Designing a miniprotein binder for the cyclin-dependent kinases regulatory subunit

A histidine in a loop, with a ring that can both hydrogen-bond and lie against other side chains, marks this site on the eukaryotic cyclin-dependent kinases regulatory subunit. The binder is a 92-residue miniprotein. Nothing here is measured experimentally; all structures and binding effects are computed predictions.

Target sequence: MGQIQYSEKYFDDTYEYRHVVLPAEVAKLLPKNRLLSENEWRAIGVQQSRGWVHYAIHRPEPHIMLFRRPLNFQQQQESQAQSIMAK

Starting binder: RERRLFLRLYAYDEDDEEFQELLRALAALGEPRIFVHFSARRKGGTVTVRFVAADGTSASITFPVRSRRDRRYLYLPILHAMRLLLERLRRR

Folding the sequences together gives this model.
Amino acid sequence: MGQIQYSEKYFDDTYEYRHVVLPAEVAKLLPKNRLLSENEWRAIGVQQSRGWVHYAIHRPEPHIMLFRRPLNFQQQQESQAQSIMAK
Amino acid sequence: RERRLFLRLYAYDEDDEEFQELLRALAALGEPRIFVHFSARRKGGTVTVRFVAADGTSASITFPVRSRRDRRYLYLPILHAMRLLLERLRRR
């Protein structure tokens, strides 16, 4: 069974981004041309911190999921969750 | 030097369907010629690529260039910058 591959982050002035490459077995679980909610992409096995949004589909390679979240999201969450930092 | 760095990072097929759709969408907005400015800054092992339309509207993306193994998918950030330019042009 192949592994899910997680890219390093890249960013513009508003968002940080990550792409996730699914092995064929997992990619079969993706609906065609539909963005997944957090619960849905967690259910197929994608494991990443909160705040990531499946925001676009790369049609030539639909097994690659495109994620983004606000650039300062993790900093804001760290400030609000100072007592516990998991992951 | 920056152009040569971009060509080494930019491994995409001009016949790529996503790229061609982005070009057609830009042409439909009256931007048949986009001035592409590639700026590479090696500070901290990152590269910034910037696309600039004729009216000065721009979009850029910054990504790390740390490992040759990670370069397999670098066309994705570049396509994103083109997509972001398109979105910004649609809002004007």
């Amino acid at each position: 069974m192949g592994q899910i591959q997680y890219s390093e982050k890249y960013f513009d002035d508003t968002y940080e981004y990550r792409h996730v490459v699914l092995p064929a077995e997992v990619a079969k679980l993706l609906p065609k041309n539909r963005l997944l909610s957090e619960n849905e992409w967690r259910a197929i096995g994608v494991q990443q911190s909160r705040g990531w949004v499946h925001y676009a589909i790369h049609r030539p390679e639909p097994h690659i999921m495109l994620f983004r979240r606000p650039l300062n999201f993790q900093q804001q969450q760290e400030s609000q969750a100072q007592s516990i930092m998991a992951k | 030097r920056e152009r040569r760095l971009f060509l080494r990072l930019y491994a995409y097929d001009e016949d790529d369907e996503e790229f061609q759709e982005l070009l057609r969408a830009l042409a439909a907005l009256g931007e048949p010629r986009i001035f592409v400015h590639f700026s590479a800054r090696r500070k901290g092992g990152t590269v910034t690529v910037r696309f600039v339309a004729a009216d000065g509207t721009s979009a850029s993306i910054t990504f790390p260039v740390r490992s040759r193994r990670d370069r397999r998918y670098l066309y994705l950030p570049i396509l994103h910058a083109m997509r972001l330019l398109l979105e910004r042009l649609r809002r004007r």

That histidine is the target's His58. Nearby, the target's strands present Tyr17, His19 and Ile64, and another loop presents Tyr10 and several acidic residues. Each candidate makes one change to the baseline, the best binder so far.

1. Q: Do you estimate that changing the binder's Tyr75 to Lys strengthens, weakens or preserves binding? A: Weakens, by this prediction. In helix 3, tyrosine rests against the target's His58 and hydrogen-bonds to its Glu61. Lysine forms a salt bridge with Glu61 but gives up the His58 packing, suggesting that an ion pair cannot make up for the aromatic ring.

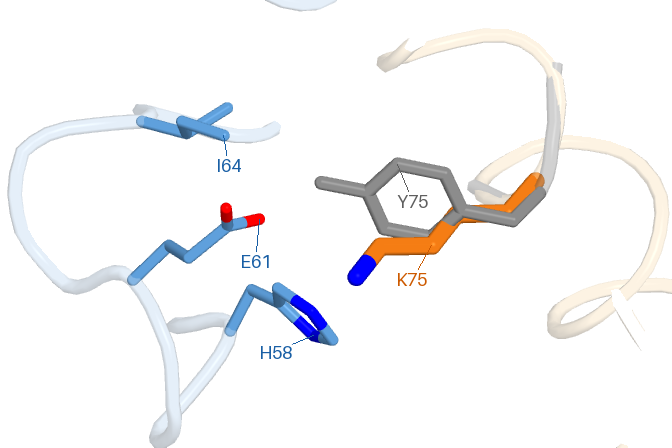
Tyr75 to Lys near the target's His58, Glu61 and Ile64, with the old side chain gray, the new one orange and target residues blue. In every panel, a dashed line is a polar contact in that particular model; the discussion ignores those that don't recur across predictions.

2. Q: Would a candidate changing the binder's Pro77 to Leu outcompete the baseline? A: No, it is predicted to lose heavily. Proline, early in helix 3, sits against the target's Tyr10, whereas the leucine candidate cannot be placed reliably. The compact ring may both fit the tyrosine and help shape the start of the helix.

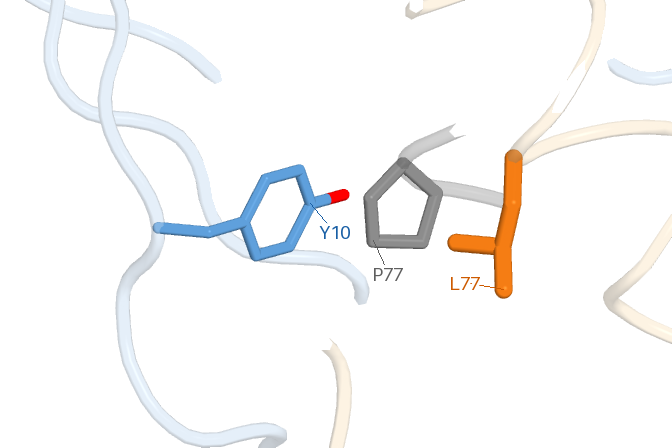
Pro77 to Leu beside the target's Tyr10.

3. Q: What's the verdict on changing the binder's Tyr75 to Glu? A: Very unfavourable, with much weaker predicted binding. No dependable binding arrangement emerges. Like lysine, glutamate lacks the ring that meets the target's His58, and it would also bring negative charge toward the target's Glu61, which may be why it fares worse still.

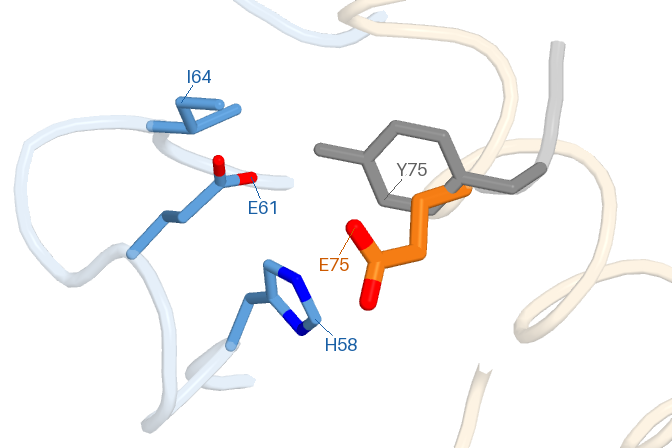
Tyr75 to Glu near the target's His58, Glu61 and Ile64.

4. Q: What is your best estimate for changing the binder's Ile61 to Lys? A: It greatly weakens predicted binding. From strand 3, isoleucine touches the target's Tyr10, Phe11, Asp12 and Tyr17; with lysine, the binder's position is uncertain. Despite the nearby aspartate, this largely aromatic patch probably suits a hydrophobic side chain better than a charge.

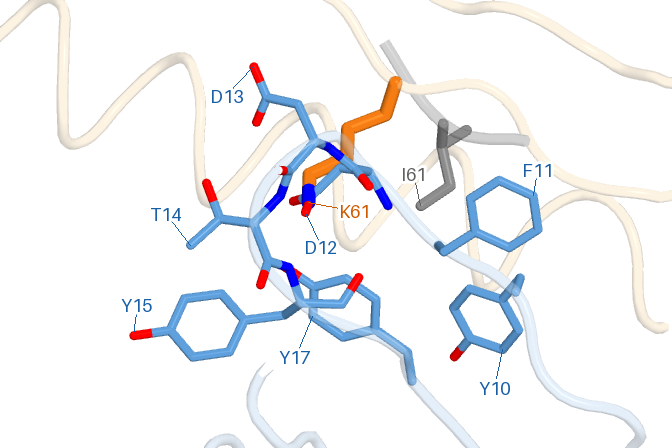
Ile61 to Lys, laid onto the earlier design's pose, with target residues including Tyr10, Phe11, Asp12 and Tyr17.

5. Q: Would changing the binder's Leu79 to Ile let it beat the baseline? A: Plausibly not; the two are predicted to be about evenly matched. Either side chain only grazes the target's His58 from helix 3, so the difference in branching seems to matter little. The binder's Phe63 gains contact with the target's Tyr10, without evident benefit, and Leu79 stays.

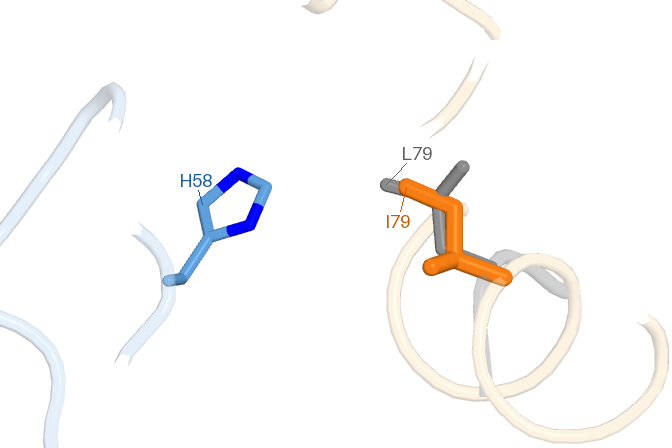
Leu79 to Ile beside the target's His58.

6. Q: What's the verdict on changing the binder's Leu76 to Met? A: Unfavourable, with weaker modelled binding. Both residues reach from helix 3 to the target's His19, His58 and Ile64, and the binder's Asp16 and Phe63 even gain contacts. The contacts therefore do not explain the loss, though branched leucine may fit more snugly than flexible methionine.

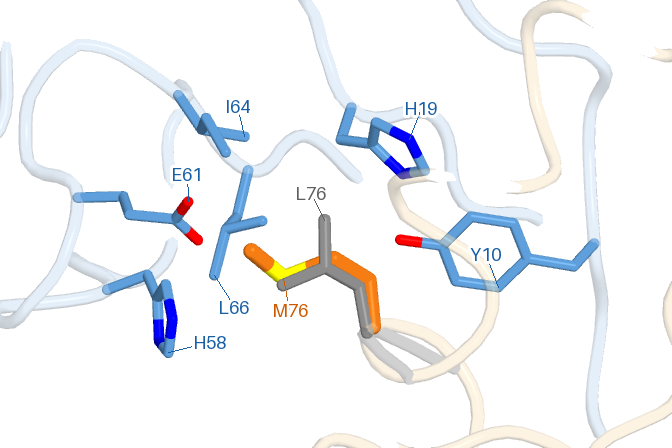
Leu76 to Met among target residues including His19, His58 and Ile64.

7. Q: Does changing the binder's His80 to Tyr strengthen, weaken or preserve binding, in your estimate? A: Weakens, as computed. Histidine in helix 3 both touches and hydrogen-bonds to the target's Tyr17. Tyrosine does the same and also reaches the target's Tyr55. The extra contact does not pay off, perhaps because a larger ring crowds this spot.

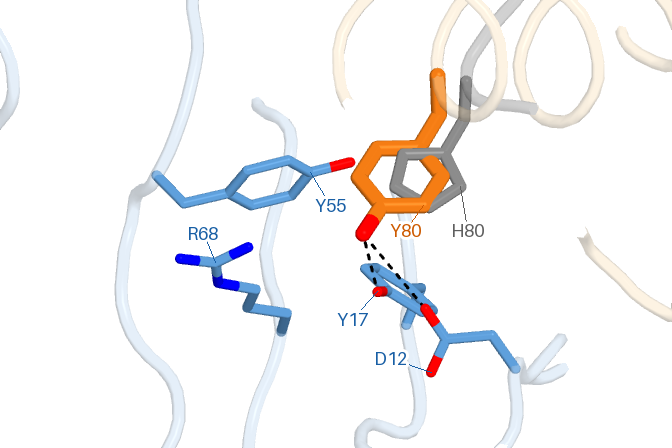
His80 to Tyr near the target's Asp12, Tyr17, Tyr55 and Arg68.

8. Q: Would a candidate changing the binder's Leu76 to Arg outcompete the baseline? A: No, it is expected to lose by a wide margin. Leucine nestles among the target's His19, His58 and Ile64, but the arginine candidate finds no convincing fit. A long, charged side chain is probably costly to shield from water there.

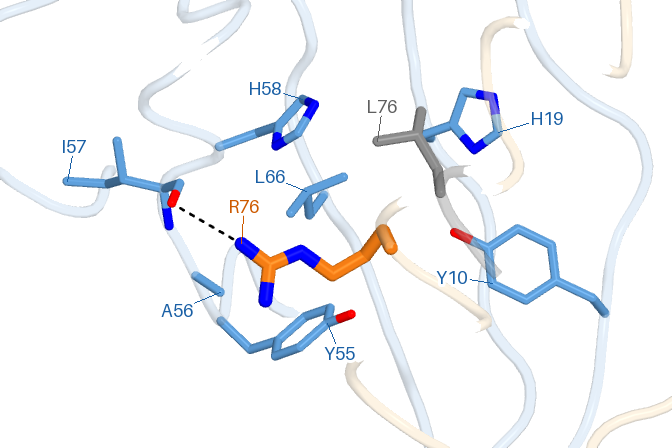
Leu76 to Arg among target residues including Tyr10, His19, His58 and Leu66.

9. Q: What's the verdict on changing the binder's Leu84 to His? A: Favourable: predicted binding improves, and this becomes the baseline. Leucine in helix 3 merely rests against the target's Asp12, while histidine hydrogen-bonds to it and touches the target's Tyr15. A polar ring plausibly suits this acidic neighbour better. The binder's His80 also switches its hydrogen bond from the target's Tyr17 to Tyr10, which the binder's Phe63 now touches too.

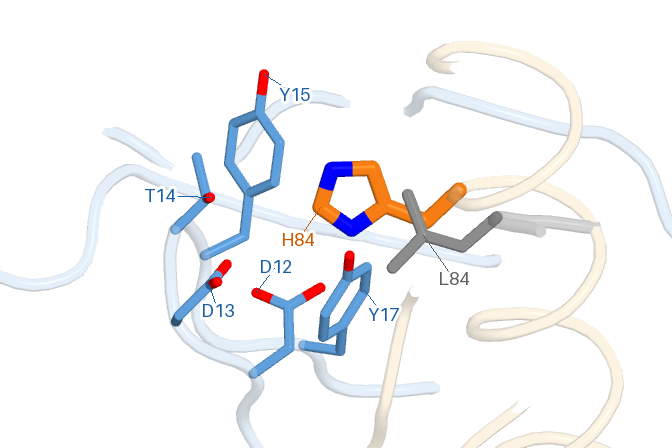
Leu84 to His beside the target's Asp12, Asp13, Thr14, Tyr15 and Tyr17.

10. Q: How do you estimate that changing the binder's Phe19 to Ala affects binding? A: It weakens it sharply, by this prediction. Phenylalanine in helix 2 has no lasting contact with the target, yet the alanine candidate cannot be positioned with confidence. Interface contacts offer no explanation; the large ring may support the binder's own fold.

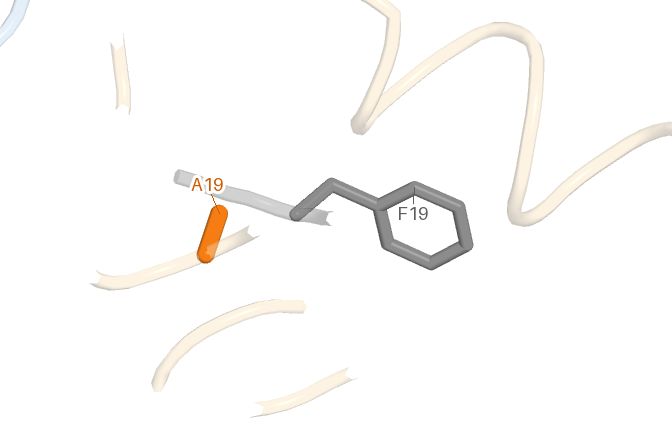
Phe19 to Ala, with no target residue close enough to draw.

11. Q: Would changing the binder's Ala28 to Pro let it outcompete the baseline? A: No, the prediction has it losing. Neither residue engages the target from this spot in helix 2. Elsewhere, the binder's His84 loses the target's Tyr15, while the binder's Asp16 gains a hydrogen bond to the target's His58. Proline may subtly shift the helix, but the cause is unclear.

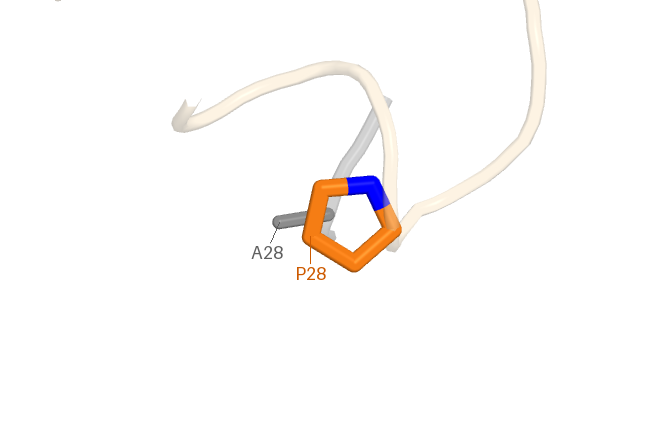
Ala28 to Pro, with the old binder laid onto the new pose and no target residue close enough to draw.

12. Q: What's the verdict on changing the binder's Gly44 to Tyr? A: Unfavourable, with weaker computed binding. This loop position makes no steady target contact either way. The binder's Thr62 stops packing against the target's Phe11, while the binder's His84 gains packing with the target's Asp12. Any effect seems indirect, possibly because the loop needs glycine's backbone freedom.

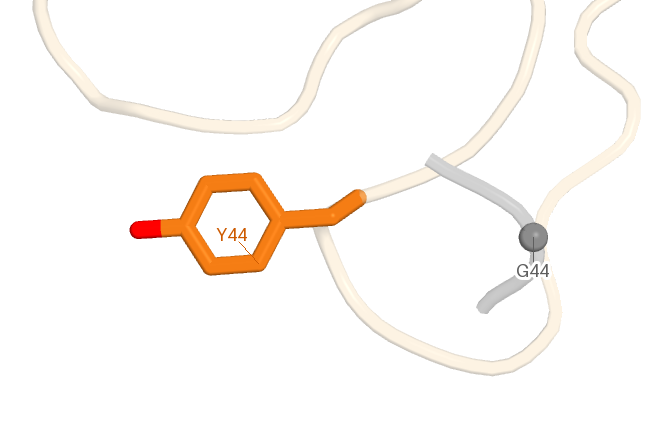
Gly44 to Tyr, with the old binder laid onto the new pose and no target residue close enough to draw.

13. Q: Do you estimate that changing the binder's His80 to Ala strengthens, weakens or preserves binding? A: Strengthens, by this prediction, so alanine joins His84 in the baseline. The histidine at 80 by now lies among the target's Tyr10, Tyr17, Tyr55 and Leu66, hydrogen-bonding to Tyr10 and Tyr55. Alanine touches only Tyr17. Lost contacts cannot explain a gain, but together with the earlier tyrosine result, this suggests a tight space where a small side chain sits more comfortably.

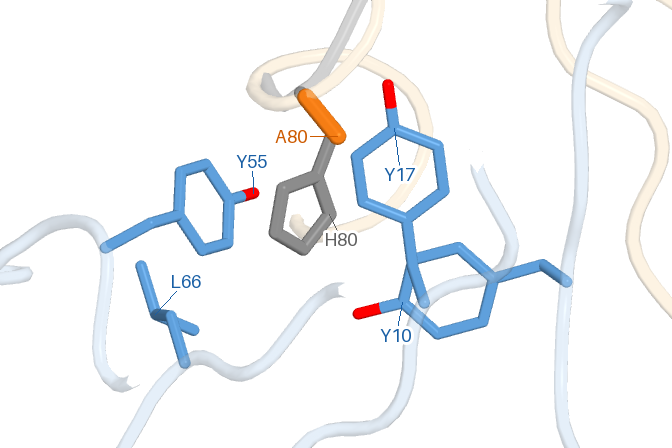
His80 to Ala among the target's Tyr10, Tyr17, Tyr55 and Leu66.

14. Q: Would a candidate changing the binder's Val65 to Ile outcompete the baseline? A: Plausibly not; they look about even in the prediction. Both are branched, hydrophobic residues well suited to strand 3, and neither holds a contact with the target. The extra carbon seems tolerated, but Val65 stays.

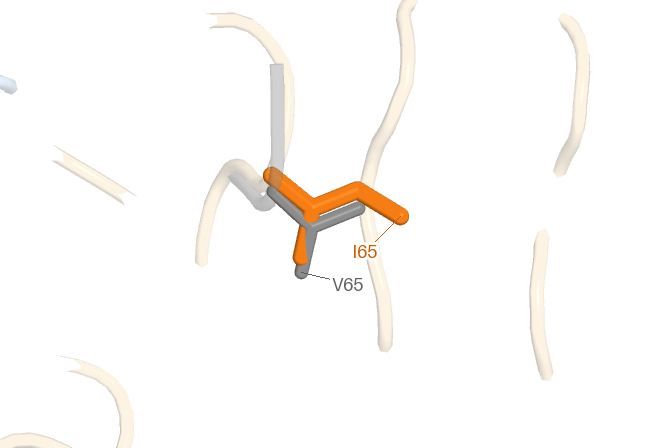
Val65 to Ile, with no target residue close enough to draw.

15. Q: What's the verdict on changing the binder's Leu29 to Tyr? A: Favourable: modelled binding improves, and the baseline takes on Tyr29. Neither side chain makes sustained contact with the target from helix 2, so the contacts leave the gain unexplained. Tyrosine might steady the binder's own structure.

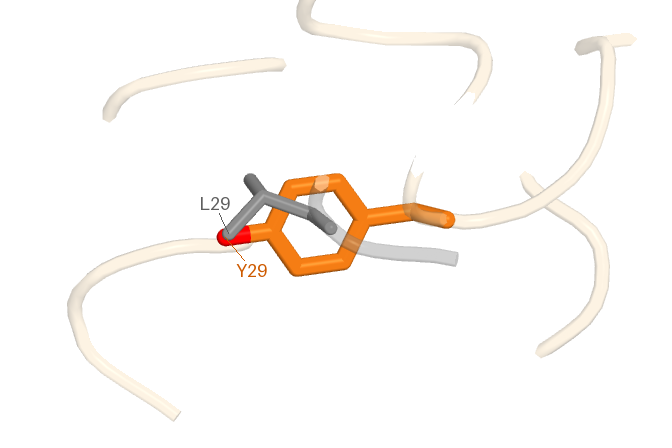
Leu29 to Tyr, with no target residue close enough to draw.

16. Q: What is your best estimate for changing the binder's Leu76 to Ala? A: It greatly weakens predicted binding. Where leucine presses against the target's His19, His58 and Ile64, alanine only brushes the target's Tyr10, His19, His58 and Leu66. The binder's Asp16 and Glu18 also lose their links to the target's His58, and the binder's Tyr75 loses its hydrogen bond to the target's Glu61. With the methionine and arginine results, this suggests that leucine's size, shape and nonpolar character all matter.

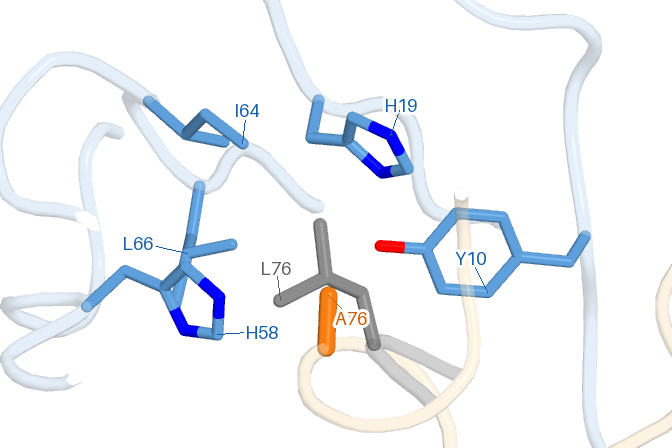
Leu76 to Ala among the target's Tyr10, His19, His58, Ile64 and Leu66.

17. Q: Would changing the binder's Ala28 to Pro outcompete the baseline that now includes Ala80 and Tyr29? A: Plausibly not; predicted binding is about equal, and Ala28 stays. The position still has no steady target contact. The binder's Leu76 gains the target's Leu66, while the binder's Asp16 loses its hydrogen bond to the target's His58. Since proline did worse before, its cost may depend on the surrounding sequence.

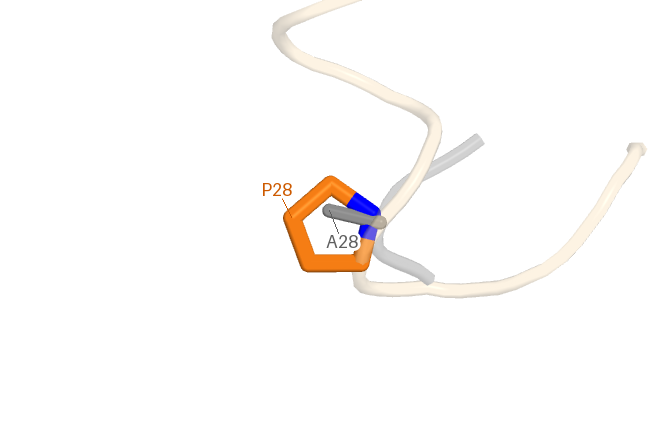
Ala28 to Pro, with no target residue close enough to draw.

The best design overall carries Leu84 to His, His80 to Ala and Leu29 to Tyr. Its interface is confidently modelled, and it is predicted to bind far better than the starting binder.

Final binder: RERRLFLRLYAYDEDDEEFQELLRALAAYGEPRIFVHFSARRKGGTVTVRFVAADGTSASITFPVRSRRDRRYLYLPILAAMRHLLERLRRR

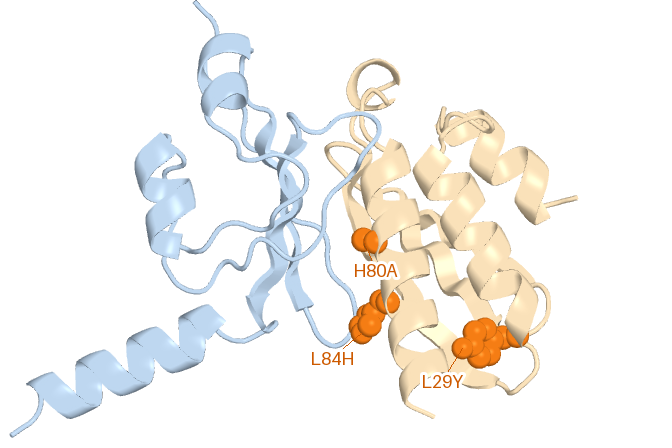
The whole final complex, with the target pale blue, the binder pale orange and side chains that differ from the start as orange spheres.

For this target, the predictions favor a snug, largely nonpolar centre. The binder's Leu76 fits among the target's His19, His58 and Ile64, and its aromatic Tyr75 meets the target's His58 and Glu61. Hydrophobic Ile61 and compact Pro77 on the binder cover the target's Tyr10. Binder position 80 does best when small, facing the target's Tyr17, while position 84 benefits from a polar ring that hydrogen-bonds to the target's Asp12 and Tyr17.

Around this centre, the final model has a backbone hydrogen bond from the binder's Thr62 to the target's Phe11. Salt bridges join the binder's Glu18 and Glu21 to the target's Arg59, and the binder's Arg66, Glu87 and Arg88 to the target's Glu8, Arg68 and Asp13, respectively, though these binder positions are not varied here.

The predictions argue against charges at binder positions 61, 75 and 76, shrinking Leu76 or making it more flexible, leucine at 77 and bulk at 80. Away from the interface, they favor keeping the binder's Phe19 and Gly44 and placing tyrosine at 29.